Mutating a nanobody against the bacterial ribonuclease VapC

Target, VapC: MITAVDSSVLLDVFLPDPDHGPASAAALRRCLAEGSLIACDVVWAEVAPRFPSEDLVRRAMGELGVAFVAQDEETALLAGSAWRAYRRAGGRRERLVPGFLVGAHARLRADRLLTRDRGFYRRWFRGLRLVEPTP

Starting nanobody: QVQLVETGGGLVQPGGSLKLSCAASGSISRFLLMGWYRQAPGKQRELVATMFNFGSSFSEDSVKGRFTISRDNAKNTVYLQMNSLKPEDTAVYYCNAYDGGEGQKDYWGQGTQVTVSS

Backbone model:
Amino acid sequence: MITAVDSSVLLDVFLPDPDHGPASAAALRRCLAEGSLIACDVVWAEVAPRFPSEDLVRRAMGELGVAFVAQDEETALLAGSAWRAYRRAGGRRERLVPGFLVGAHARLRADRLLTRDRGFYRRWFRGLRLVEPTP
Amino acid sequence: QVQLVETGGGLVQPGGSLKLSCAASGSISRFLLMGWYRQAPGKQRELVATMFNFGSSFSEDSVKGRFTISRDNAKNTVYLQMNSLKPEDTAVYYCNAYDGGEGQKDYWGQGTQVTVSS
């Protein structure tokens, strides 16, 4: 089972977030035990600034078992479709929100997405299986 | 402001062991990384071993298999168990804590001397 992970769950561990960190760490371990973990370029870019060097972000992601899997043309176009639907539904953002890239990547490259923001992904990525950290 | 205090340094013969302690004035679970650096005379400070807050740790190749980092969250203390000590391990050992959140700030102890000689 391939699990994509978003920045919220990884940042819970890396900041760390005192309320969400333990649950997010446990969810990452569980999802890795059930298969593999992946994260797209947007997620890597969002978490990397929390580390003192590129070497240390690579070590941390390696220790967590999170593989880098890039966006491609299909994931980008699916993100664009979801963005179009958001705008047609009255969405007020003027620029594409990175969550559309994350959701599209998870939909096409993984079996499920580990996230704390189930509402956003459930609304814009029908058929994407979601997993949440549990307290 | 977090204070880090190292103890456990000293003079030891080659092949001997030492255990370094780093006591923090506050919770160590708040830091992304805690670990140990060392600086030998005339050399740059180098990473020895570090531990991520999610429990994973690693050591540099030169000490792998000989040094083990561990922590006790209840005592807000990080340890470095040093076995099979060699003269080239002679250095001042510094505890470091790195905050991944607000400020992204390093905290350093004052260091403890480890000397390995006959």

The site on VapC combines helical residues (V13, F14, L15, P49, R50, D55, L56, R59, A60, E63 and L64) with loop residues P16, F51 and P52. It is largely hydrophobic, with several charged side chains. The starting binder meets it with L32 and L33 in CDR1, F52, N53, F54, S56 and F58 in CDR2, and Y98 and Q104 in CDR3. Numbering runs sequentially along each chain and follows no antibody scheme.

All structures and binding effects here are computed, not measured. Each mutant is made from, and compared with, the best design so far, called the template.

What does L32I do in CDR1?

Prediction: Binding is essentially unchanged, and the template stays. Isoleucine keeps leucine's contacts with target F14 and F51 and also reaches R50, while binder N53 gains a hydrogen bond to the target F14 backbone. Either isomer seems to suit this aromatic patch.

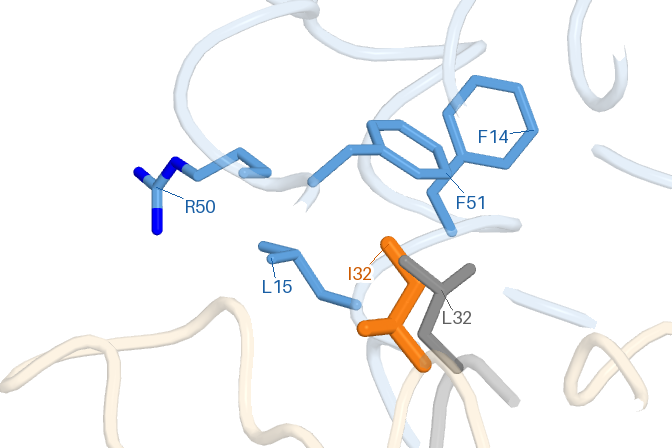
L32I is shown with the old side chain in gray, the new one in orange, and target F14, L15, R50 and F51 in blue. Dashes in these pictures mark polar contacts in a single prediction; the text goes by what most predictions agree on, which may be fewer bonds.

How does N53R in CDR2 fare?

Prediction: It is predicted to weaken binding and is dropped. Asparagine hydrogen-bonds to the backbone of target V13. Arginine does too, while also bonding to the target F14 backbone and resting against P16, so the contacts do not explain the loss.

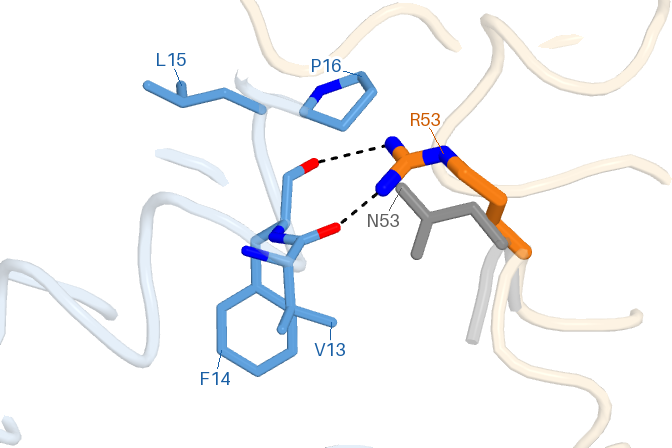
N53R is shown beside target V13, F14, L15 and P16.

What follows from F52M in CDR2?

Prediction: Binding should stay about level, so F52 remains. Methionine lies against target R59 and A60 as the ring does, suggesting that aromaticity is dispensable here. Elsewhere, binder E102 forms a salt bridge with target R50, but binder K105 brings a like charge near it and Q104 loses its hydrogen bond to the target P49 backbone.

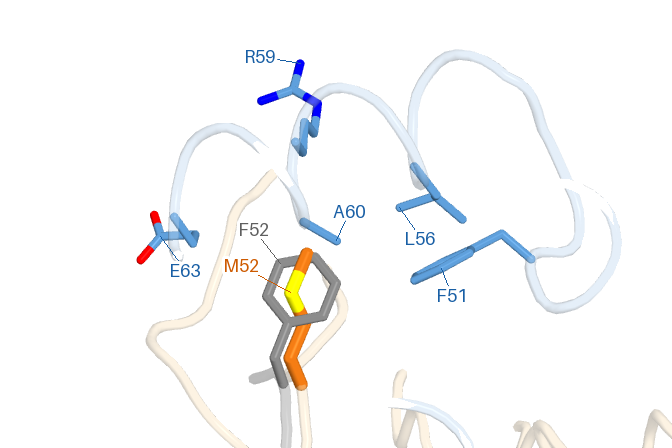
F52M is shown with target F51, L56, R59, A60 and E63.

What happens with N53M?

Prediction: No appreciable change is expected, and N53 stays. Methionine gives up the hydrogen bond to target V13 and finds no lasting partner. That bond may be worth little, or new ones from the backbones of binder S56 and G100, to target E63 and L15 respectively, may compensate.

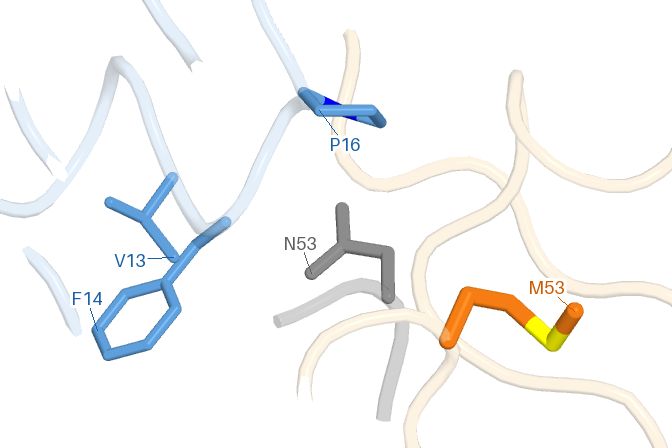
N53M is shown near target V13, F14 and P16.

How does S56H in CDR2 compare?

Prediction: It roughly matches the template and is not kept. Histidine touches target E63, as serine does, and adds a hydrogen bond to it. In CDR3, binder G100 gains a backbone bond to target L15, while Q104 loses its bond and K105 nears the like-charged target R50. These shifts may cancel.

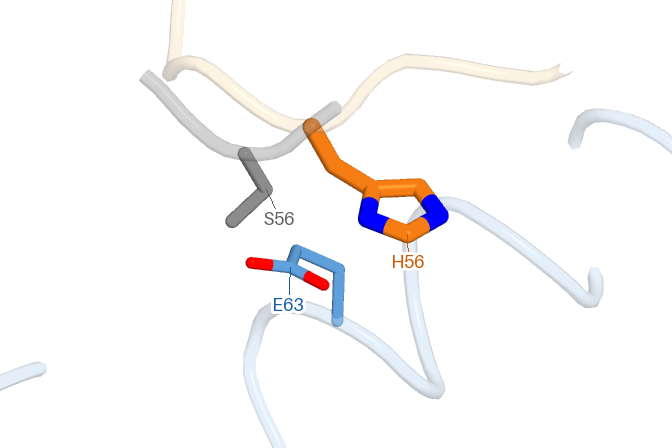
S56H is shown next to target E63.

What does L33I/G101N do across CDR1 and CDR3?

Prediction: The pair is predicted to strengthen binding and becomes the template. Isoleucine retains the contact with target P52 and extends to L56. Binder G101 only grazes target L15 and R50, whereas asparagine hydrogen-bonds to the L15 backbone. Binder F54 also reaches target E63. Better hydrophobic fit or the new bond could be responsible, but neither mutation is tested alone.

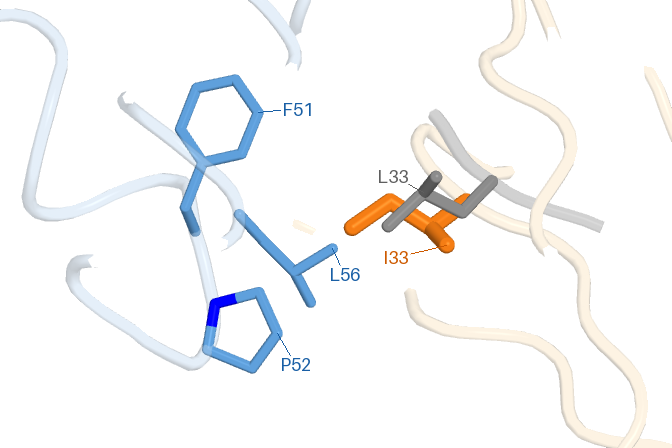
L33I is shown with target F51, P52 and L56.

What is the effect of S56G?

Prediction: This mutation is expected to strengthen binding and is carried forward. Glycine all but loses serine's contact with target E63, yet binder F52 now meets target F51 and E63, while binder Y98 loses its packing against target R50. Removing the side chain, or freeing the backbone, may let CDR2 settle more snugly.

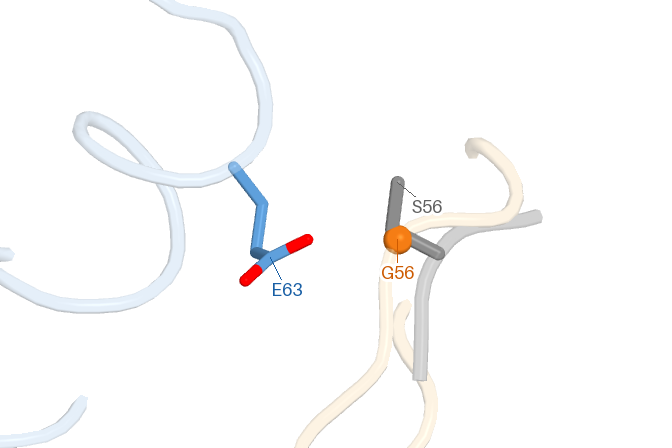
S56G is shown beside target E63.

How does Y98F/G100W in CDR3 fare?

Prediction: Together the mutations weaken modelled binding, and neither is kept. Phenylalanine still covers target F51 and P52 but lacks tyrosine's hydrogen bond to the R50 backbone. Tryptophan leans on target P49 and R50, and the bond from glycine's backbone to R50 disappears. Lost polar pairing or added bulk could be the cost, which cannot be assigned to either mutation alone.

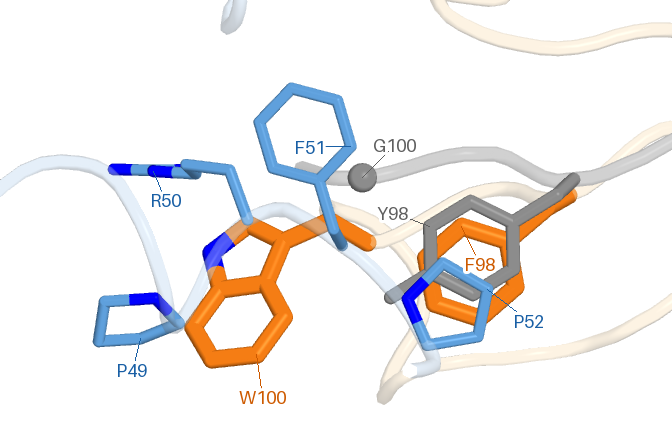
Y98F/G100W is shown with target P49, R50, F51 and P52.

What comes of I33Y?

Prediction: Computed binding hardly moves, so I33 stays. Tyrosine contacts target P52 and L56 just as isoleucine does, though binder F52 slips away from target F51. The position apparently has room for a ring without rewarding one.

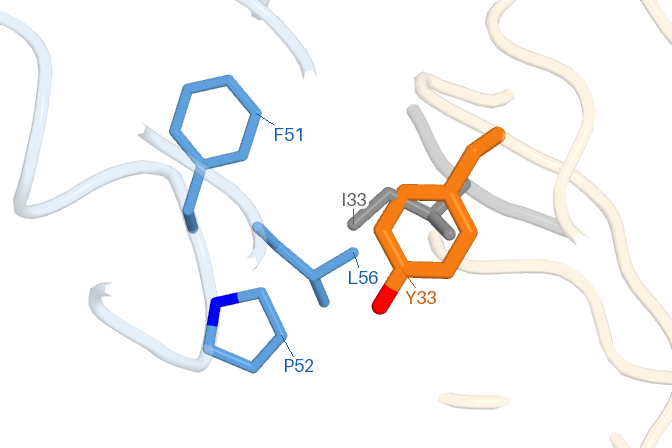
I33Y is shown near target F51, P52 and L56.

What does F54V do in CDR2?

Prediction: Valine is predicted to weaken binding and is discarded. Phenylalanine spans target V13, F14, A60, E63 and L64, whereas valine no longer reaches A60 or E63. Binder F52 also trades target F51 and E63 for L56. A large ring is probably needed to fill this mostly hydrophobic patch.

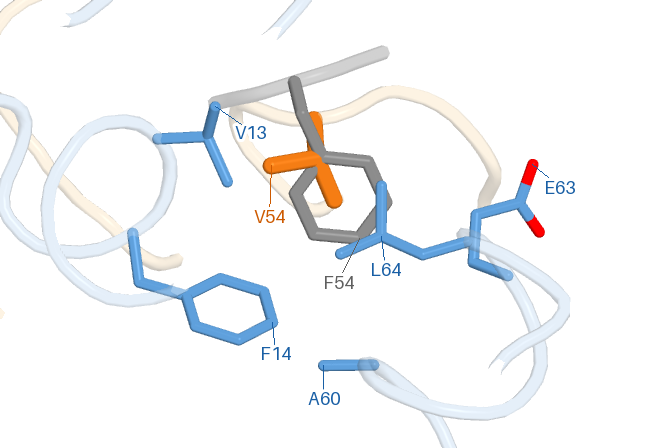
F54V is shown among target V13, F14, A60, E63 and L64.

And F58L, in the same loop?

Prediction: Binding is expected to weaken, so F58 remains. The ring rests on target L56 and R59, while leucine touches R59 and E63. Exchanging a hydrophobic neighbour for a charged one is plausibly a poor trade for a nonpolar side chain.

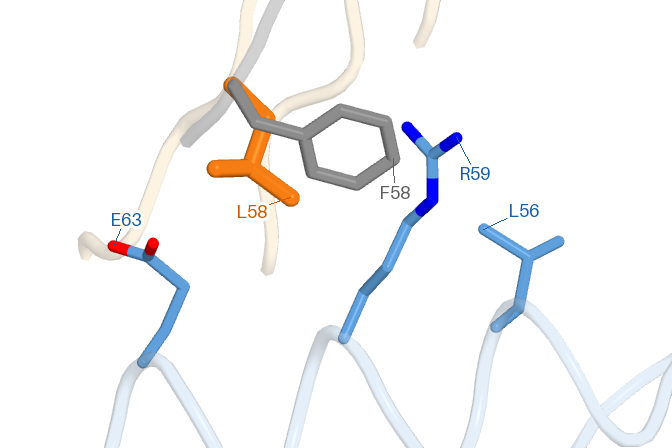
F58L is shown with target L56, R59 and E63.

What happens with G56Y?

Prediction: It is predicted to weaken binding greatly, and glycine stays. Tyrosine presses against target E63, which glycine only skims, and binder F52 shifts from target E63 to L56. The bulky ring may prop CDR2 out of its preferred position.

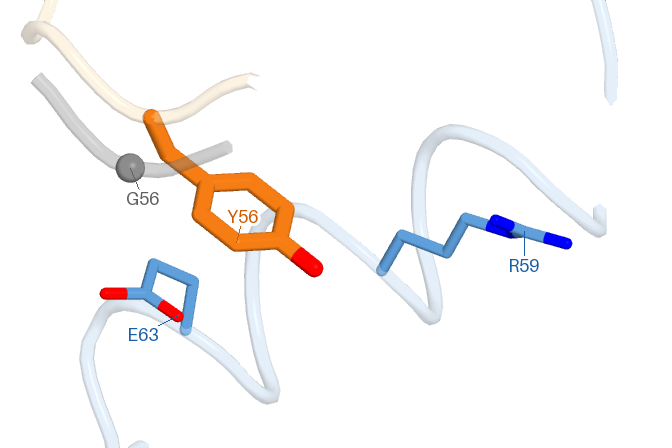
G56Y is shown beside target R59 and E63.

How does G100S compare?

Prediction: Serine is predicted to strengthen binding and joins the template. It preserves the backbone hydrogen bond to target R50, nestles against that residue, and adds bonds to the target backbone at F14 and L15. Binder Y98 also regains its packing against target R50, although binder F52 leaves target F51. A small hydroxyl seems well suited to pairing with the exposed backbone here.

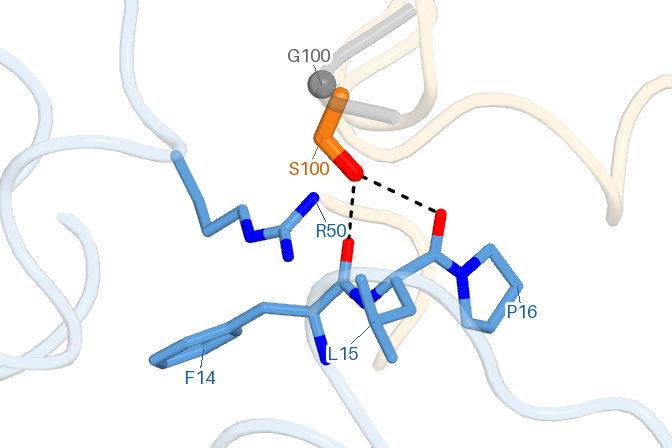
G100S is shown with target F14, L15, P16 and R50.

What is the effect of G56R?

Prediction: Modelled binding weakens, so the template is unchanged. Where glycine makes almost no contact, arginine lies along target E63 and forms a salt bridge with it. That attraction apparently does not repay the loss of glycine's compactness or flexibility.

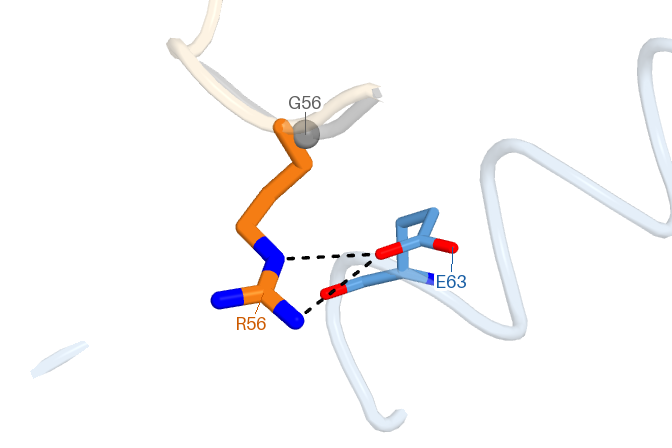
G56R is shown next to target E63.

What follows from Y98L?

Prediction: Leucine is expected to weaken binding and is set aside. Tyrosine contacts target R50, F51 and P52 and hydrogen-bonds to the R50 backbone, while leucine keeps only P52. New contacts from binder L32 to target R50 and from binder F52 to target F51 seem unable to replace the ring and its hydroxyl.

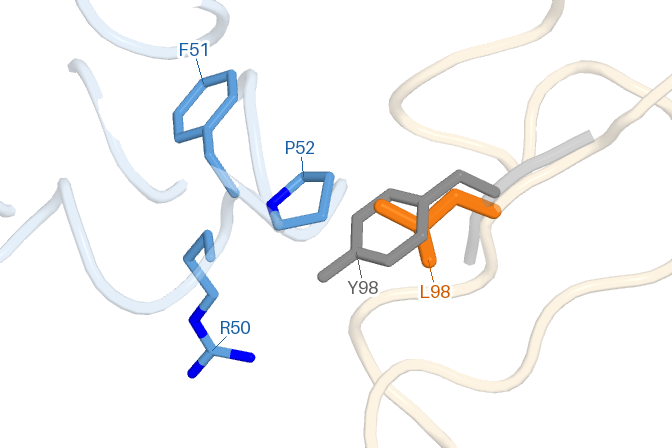
Y98L is shown with target R50, F51 and P52.

How does L32I/N101Y fare?

Prediction: The pair is predicted to weaken binding and is not adopted. Isoleucine keeps the contacts with target F14 and F51. In this template binder N101 only brushes target L15, P16 and R50, whereas tyrosine sits against L15 and P16 and bonds to the P16 backbone. However, binder Y98 loses both its hydrogen bond and its packing with target R50. Since L32I alone is neutral in an earlier template, N101Y is the likelier cause, though it is not isolated.

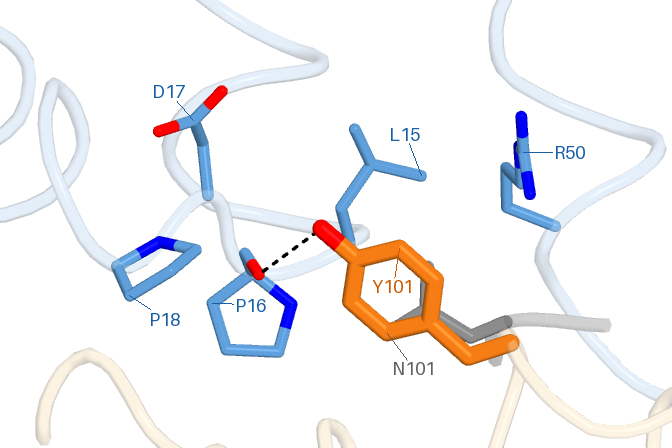
N101Y is shown with target L15, P16, D17, P18 and R50.

The best design carries L33I/S56G/G100S/G101N. It is predicted to bind far more strongly than the starting nanobody, and its interface is modelled with confidence. Its framework residue E60 also forms a salt bridge with target R59, while lying near the like-charged target D55.

Final nanobody: QVQLVETGGGLVQPGGSLKLSCAASGSISRFLIMGWYRQAPGKQRELVATMFNFGGSFSEDSVKGRFTISRDNAKNTVYLQMNSLKPEDTAVYYCNAYDSNEGQKDYWGQGTQVTVSS

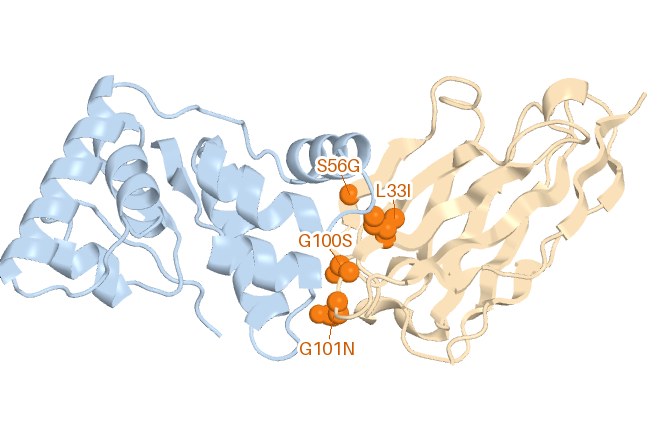
The final complex is shown with the target in pale blue, the binder in pale orange, and side chains that differ from the start as orange spheres.

Against this target, the predictions favor a binder with aromatic anchors and small residues close by. Binder F54 covers the patch around target V13, F14 and L64, binder F58 lies on target L56 and R59, and binder Y98 engages target R50, F51 and P52. Smaller aliphatic replacements are best avoided at all three. Binder positions 32, 33 and 52 supply further hydrophobic contact and are more tolerant, accepting isoleucine, tyrosine and methionine respectively.

The predictions also favor glycine at binder position 56 and serine at 100, where it can hydrogen-bond to the target backbone. Asparagine at binder position 101 is supported only together with I33. They disfavor arginine at binder position 53, arginine and especially tyrosine at 56, and possibly large rings at 100 and 101. Each of these makes new contacts in a mutant predicted to bind more weakly, so an added contact should be judged alongside what happens to the rest of the interface.